# Tuning a nanobody against a Bombilactobacillus acylphosphatase

The residue to look at first is a loop glutamate on the target, an acylphosphatase from Bombilactobacillus, because all three CDRs of the starting nanobody meet it. The structures here are computed, and every effect on binding comes from a calculation rather than an experiment.

Target sequence: MTTKHIAVDVYGRVQGVGFRYTTLSYAQKYELVGSVANRSDGSVHIEAQGTAENLSKFLHIIKSGPSHFAHVDHVQVQERPLENYSQFSIS

Starting nanobody: QLQLVESGGGLVQAGGSMRLSCAASGFSDNTIVGWHRQAPGKQRELVAKIYRDTTKYDDSVKGRFTISRDNTKNTVYLQMNSLKVEDTAVYYCAALQLSSLTVKLYWGQGTQVTVSS

Here is the predicted structure of the unmutated complex.
């Protein structure tokens, strides 16, 4: 089972609406390590590492708007080299 | 802090069998345990995982490897049958511990498995 690492930038009404905690819930569901953080430009930045299959499912949820309170306008995705993440953190 | 210790590795002839053990200080119900392997010059890959009563295997080991869990001993096993030279790797036990607001990944030190032709 192939492990991949993606960086995801999420734009829209995504800060102050519980988006980071919802992202943590899906990271738990899809067995992902990495991080989620608010950016100063109003975007949310996600680093996610796990199996390719679970990353695909996770990314689908993020693009669809993972909560009733968030509105996702668009998403930018980049594949990154594997990292030594030991948890999924919120900052 | 969860601690994991692998054992059971060694040298085995192709076609042979071997059982790896991963002893933990404690596994909760919300802990996913996986066996990973890393062959020389390769990236570490997930081979098998177990969560409660659900198991999943990489296609390269299906039918040959069986992951199992003994909660009374806090130990997870990998039974490896019909071993091939390409199964040669360091095998690592990993535990993904889930709680309400955390996801934490713990690794063992690894045990070498060498399959000779």
């Amino acid at each position: 089972m192939t492990t991949k690492h993606i960086a995801v930038d999420v734009y829209g009404r995504v800060q102050g609406v519980g988006f980071r905690y919802t992202t943590l819930s899906y990271a738990q569901k899809y067995e992902l390590v990495g991080s989620v953080a608010n950016r100063s430009d109003g975007s949310v930045h996600i680093e996610a590492q796990g199996t390719a299959e679970n990353l695909s499912k996770f990314l689908h949820i993020i693009k669809s708007g993972p909560s009733h309170f968030a509105h996702v306008d668009h998403v930018q995705v980049q594949e990154r080299p594997l990292e030594n993440y030991s948890q999924f953190s919120i900052s | 802090q969860l601690q994991l210790v692998e054992s059971g590795g060694g040298l085995v002839q192709a076609g042979g069998s071997m059982r790896l053990s991963c002893a933990a200080s404690g596994f909760s119900d919300n802990t996913i345990v996986g066996w990973h392997r890393q062959a020389p010059g390769k990236q570490r890959e997930l081979v098998a995982k177990i969560y409660r009563d659900t198991t999943k295997y990489d296609d390269s080991v299906k039918g040959r490897f069986t992951i199992s869990r003994d909660n009374t001993k806090n130990t997870v096993y990998l039974q490896m049958n019909s071993l091939k030279v390409e199964d040669t790797a360091v095998y690592y036990c990993a535990a993904l511990q889930l709680s309400s607001l955390t996801v934490k990944l713990y690794w063992g030190q690894g045990t070498q498995v060498t399959v000779s032709s």

Numbering is sequential along each chain and follows no antibody scheme. The glutamate, target Glu31, forms a salt bridge with binder Lys49 and lies against binder Ile32 and Leu96. CDR3 pairs its backbone with target Ser86 and Phe88, while CDR2 and the framework hold the target's N-terminal Met1.

Each step makes replacements in the best nanobody so far, which I call the template.

## Step 1: S100R, V103I and K104R

In CDR3, Ser100 grazes target Gln28, and Lys104 grazes Ser86 and Gln87. Val103 rests against target Gln28 and Phe88, sharing a backbone hydrogen bond with the latter. With these replacements, the complex is predicted to form more readily, and all three enter the template.

Ile103 keeps the valine's contacts and adds target Ala27. Arg104 lies against target Gln87 and hydrogen bonds to it, while Arg100 still only grazes Gln28. Fuller packing could explain the gain, but this step isolates no single replacement.

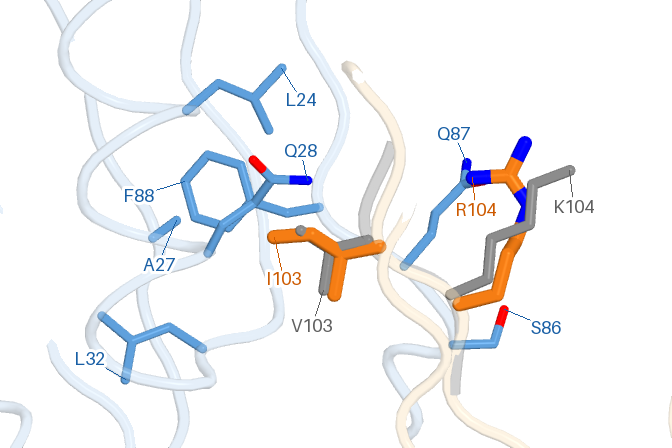
V103I and K104R near target Ala27, Gln28, Gln87 and Phe88, with old side chains gray, new ones orange and target residues blue. Here and below, any dashes link polar atoms that lie close in one sampled model; the description keeps to bonds found in a majority of the models.

## Step 2: Q97E

Gln97 in CDR3 has no lasting contact with the target. Set against the template, the Q97E variant is predicted to bind more weakly and is dropped. Glutamate finds no partner either, so the contacts do not explain the loss.

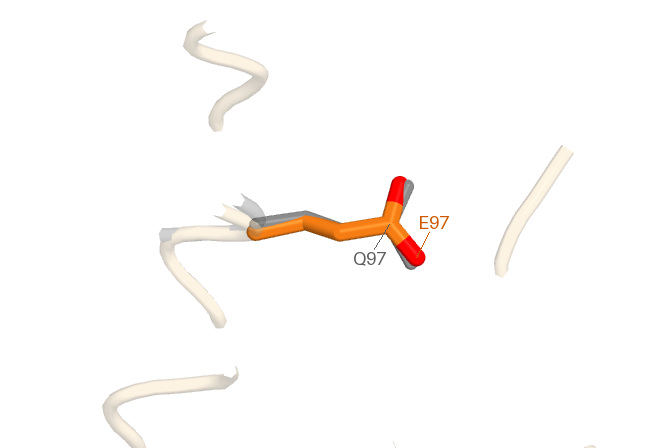
Q97E, with no target residue near enough to draw.

## Step 3: S99R

Ser99 in CDR3 hydrogen bonds through its backbone to target Gln28. With S99R, modelled binding deteriorates, so serine stays. The bond survives, which suggests that the trouble is arginine's bulk or charge within the loop.

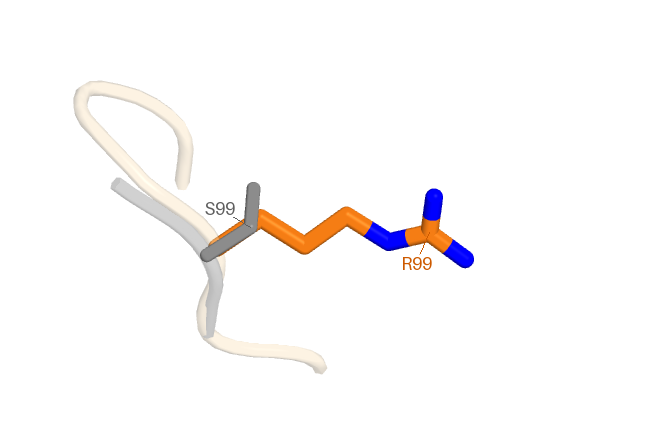
S99R, with no target residue in drawing range.

## Step 4: I32N

Ile32 in CDR1 leans on target Glu31. Due to I32N, the predicted interaction is badly undermined, and the template is unchanged. The variant has no reliable bound arrangement. Isoleucine may cover the nonpolar stem of the glutamate, a job that suits the polar asparagine poorly.

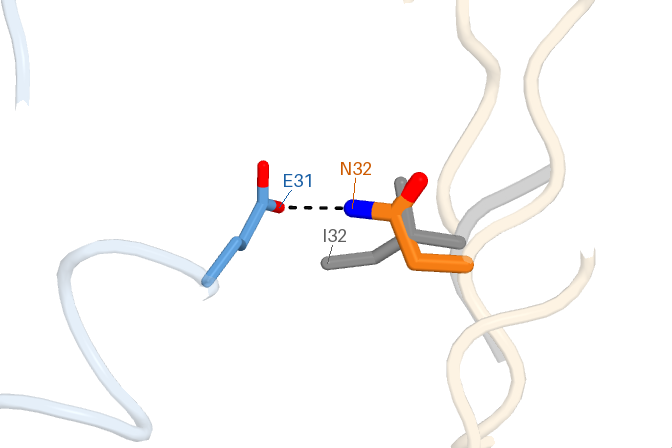
I32N beside target Glu31.

## Step 5: T102L

Thr102 in CDR3 makes another backbone hydrogen bond to target Gln28. The T102L variant is expected to bind less strongly and is set aside. Leucine holds no steady contact with the target. Since the lost bond comes from the backbone, threonine may help by shaping the loop.

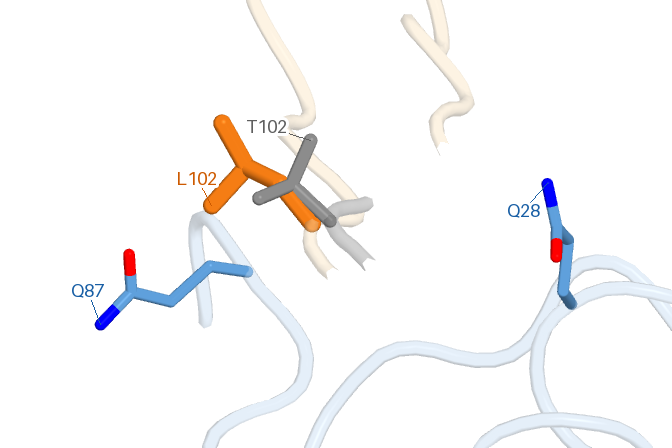
T102L with target Gln28 and Gln87.

## Step 6: K56W

Lys56 in CDR2 lies along target Met1 and forms a salt bridge with Glu53, on a helix. If the binder takes K56W, the complex is predicted to form less readily, so lysine stays.

The nanobody docks differently, with Trp56 against target Arg13. Losing the charge pair plausibly loosens the original arrangement, and the new contact apparently does not compensate.

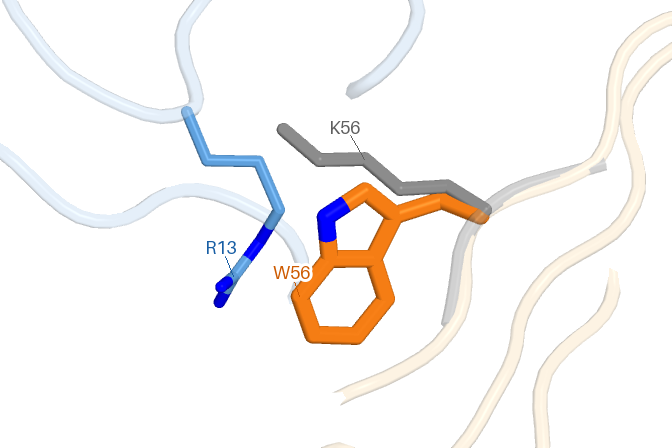
K56W with target Arg13, the old binder overlaid on the new pose.

## Step 7: L105Q

Leu105 in CDR3 sits against target Val33 and Ser86 and pairs its backbone with Ser86. Compared with the template, the L105Q variant is predicted to bind far more weakly and is discarded.

No dependable pose emerges. Glutamine could in principle make the same backbone bond, so the likely problem is its polar amide beside the hydrophobic valine.

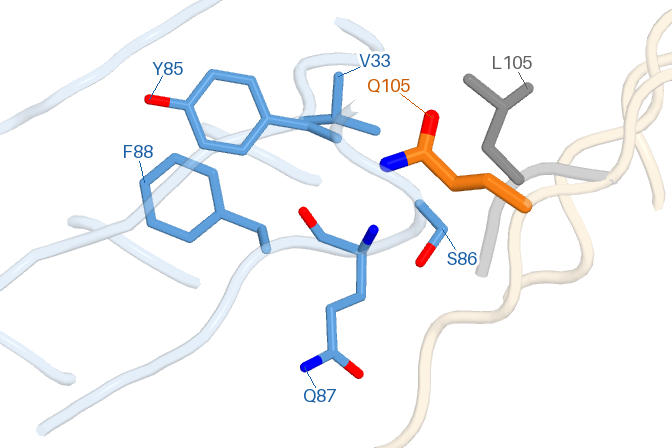
L105Q overlaid on the earlier pose, near target Val33, Tyr85, Ser86 and Phe88.

## Step 8: L98K

Leu98 in CDR3 only brushes target Gln28. With L98K, computed binding deteriorates sharply, and leucine stays. The variant cannot be placed with confidence. Such a light contact does not explain this, though leucine may support the loop's own fold.

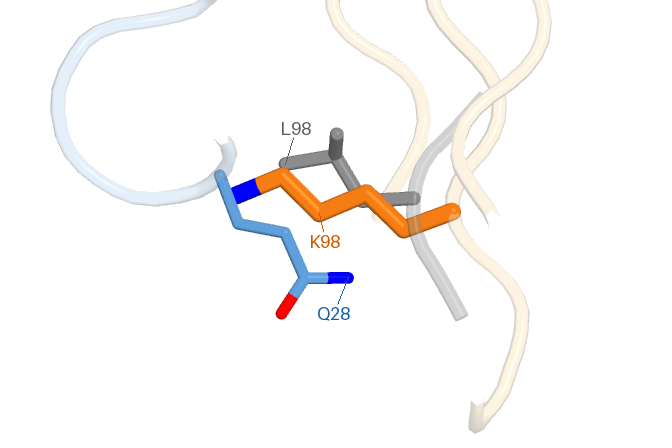
L98K overlaid on the earlier pose, beside target Gln28.

## Step 9: K56Y

Tyrosine now replaces Lys56, the CDR2 partner of target Met1 and Glu53. The modelled interaction is severely undermined, so the template keeps lysine.

This time no convincing docking appears. Neither aromatic residue tried here can form the salt bridge, which points to positive charge as the useful feature.

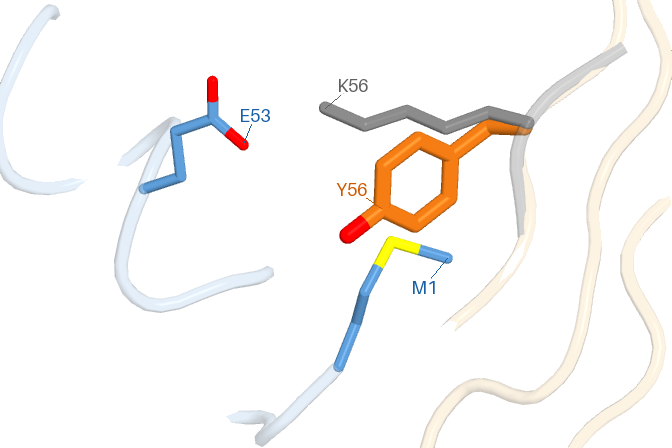
K56Y overlaid on the earlier pose, with target Met1 and Glu53.

## Step 10: R104S

Arg104 in CDR3 rests on target Gln87 and hydrogen bonds to it. The R104S variant is expected to bind much less strongly and is not kept. Its placement is uncertain. Serine gives up both reach and positive charge, and either might matter.

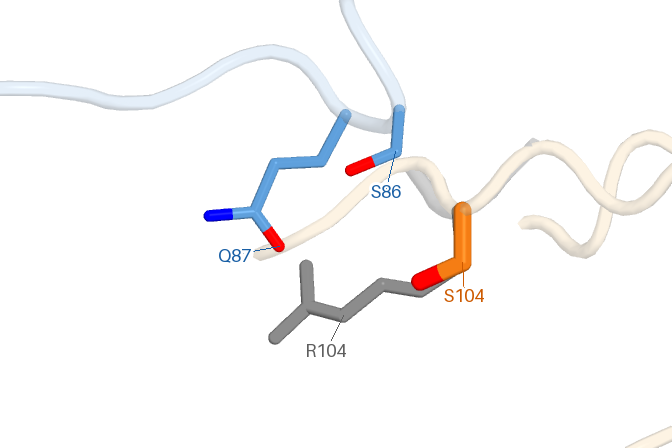
R104S near target Ser86 and Gln87.

## Step 11: R104T

The same arginine, the partner of target Gln87, becomes threonine. With this replacement, the complex is predicted to form far less readily, so arginine stays.

Again there is no trustworthy pose. Threonine generally suits an extended, paired backbone, but that seems to be no substitute for a long, charged side chain.

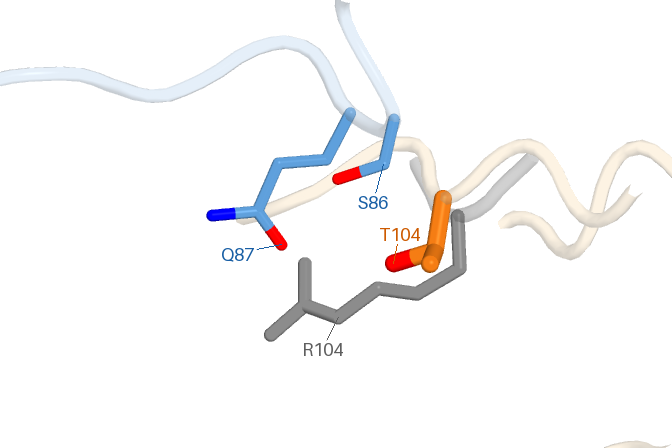
R104T near target Ser86 and Gln87.

## Step 12: D58T

Asp58 in CDR2 hydrogen bonds to the backbone of target Met1. Against the template, the D58T variant is a far weaker predicted binder and is rejected.

Its bound position is unresolved. A carboxylate probably suits the start of the target chain, with its hydrogen bond donors and likely positive charge, better than a neutral, branched side chain does.

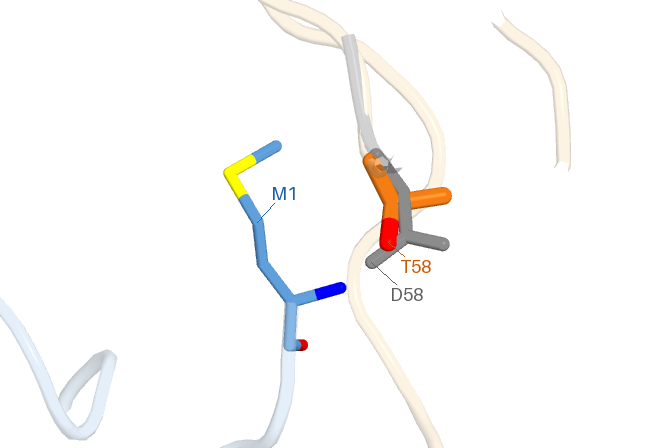
D58T overlaid on the earlier pose, beside target Met1.

## Step 13: S99G

Ser99, whose backbone bonds to target Gln28, loses its side chain altogether. Predicted binding improves, and S99G joins the template.

Gly99 makes the same bond, so no new contact explains the gain. Taken with the arginine result, this suggests that CDR3 benefits from minimal bulk here, or from the backbone angles that glycine allows.

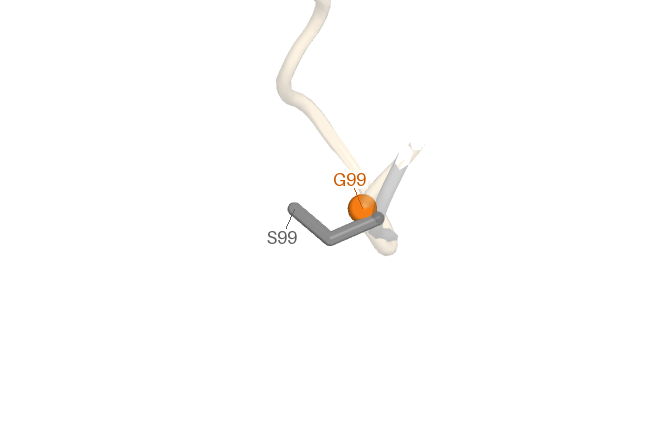
S99G, with no target residue close enough to show.

## Step 14: L101T, I103Q and L105V

In the template's CDR3, Leu101 touches target Leu24, and Ile103 touches Leu24, Ala27, Gln28 and Phe88. Leu105 covers target Val33 and Ser86. Due to these replacements, the computed interaction is greatly undermined, and none is carried forward.

The variant has no credible pose. Two hydrophobic side chains turn polar and another shortens, which probably strips packing from around the paired backbones. The blame cannot be divided among them.

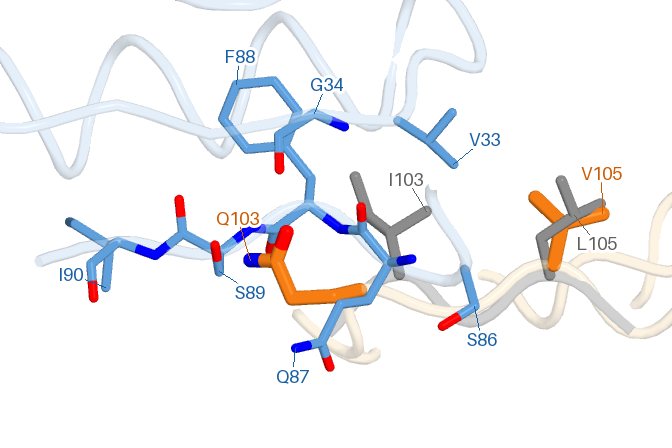
I103Q and L105V overlaid on the earlier pose, near target Val33, Ser86, Gln87 and Phe88.

## Step 15: Y51S

Tyr51 in CDR2 makes no persistent contact with the target. The Y51S variant is expected to bind more strongly and becomes the template.

Serine makes no steady contact either, leaving the gain unexplained. Removing the ring might let nearby CDR2 residues settle better, but that is a guess.

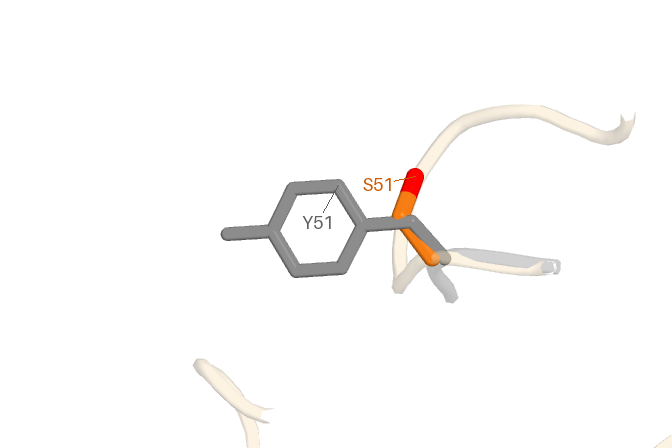
Y51S, with no target residue near enough to appear.

## Step 16: D58G

In this template, Asp58 both hydrogen bonds to the backbone of target Met1 and presses against that residue. If it becomes glycine, the complex is predicted to form less readily, so aspartate stays.

Gly58 merely skims Met1, and the bond is gone. Both replacements tried here remove the carboxylate, the likely shared cause. Threonine's larger penalty may reflect an awkward fit as well.

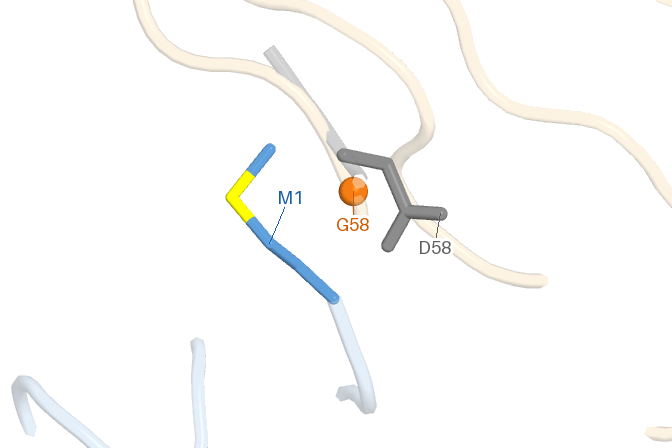
D58G beside target Met1.

## Step 17: R104K

Arg104, hydrogen bonded to target Gln87, reverts to the original lysine. Variant and template are predicted to bind about equally, and the template keeps arginine.

Lys104 only grazes target Ser86 and Gln87, so the hydrogen bond looks dispensable. Given the serine and threonine results, length or positive charge probably matters more. This also hints that the gain in step 1 owes more to S100R or V103I, although the template has since changed.

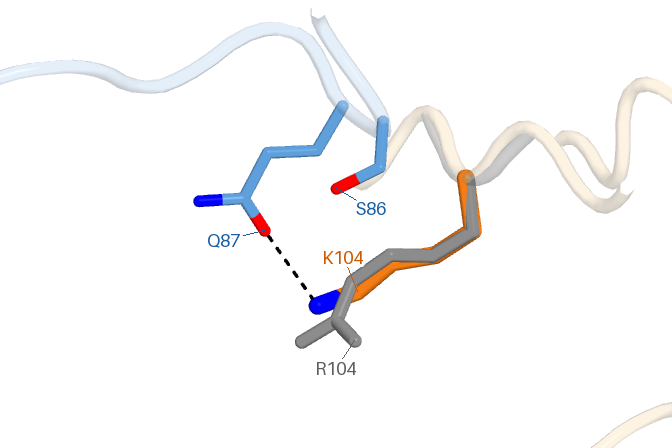
R104K near target Ser86 and Gln87.

## The best design and what this target wants

Final nanobody: QLQLVESGGGLVQAGGSMRLSCAASGFSDNTIVGWHRQAPGKQRELVAKISRDTTKYDDSVKGRFTISRDNTKNTVYLQMNSLKVEDTAVYYCAALQLGRLTIRLYWGQGTQVTVSS

The best design carries Y51S, S99G, S100R, V103I and K104R. It is predicted to bind far better than the starting nanobody, with moderate confidence in the modelled interface.

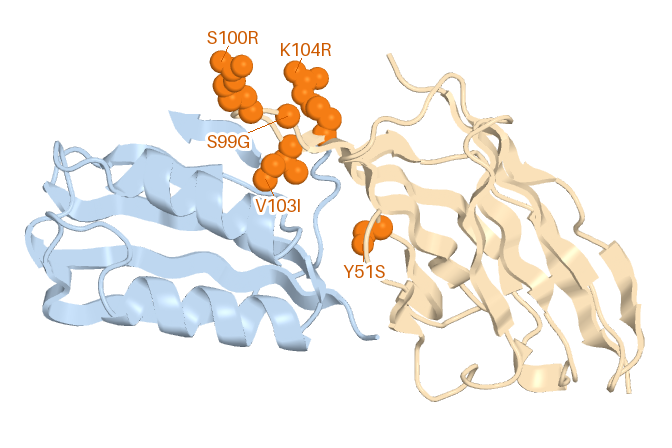
The whole final complex, with the target pale blue, the binder pale orange and side chains that differ from the start as orange spheres.

The predictions favor a CDR3 that pairs its backbone with target Ser86 and Phe88 and surrounds that pairing with hydrophobic side chains. Binder Leu101 and Ile103 face the target helix around Leu24, and Leu105 faces Val33. Position 104 does best with a long, positive residue, either arginine or lysine. Near target Gln28, the preferred binder residues are Leu98, Gly99 and Thr102.

Elsewhere they favor hydrophobic Ile32 against target Glu31, positive Lys56 opposite Glu53, and the Asp58 carboxylate at Met1. Binder Lys49 and Leu96 also hold Glu31, and framework Gln43 and Leu46 touch the target, but these remain untested.

The predictions argue against polar replacements at the hydrophobic contacts, aromatics at 56, neutral residues at 58, short side chains at 104, and added charge at 97 to 99. Positions without a steady contact still deserve attention, as the computed preference for serine over tyrosine at 51 shows.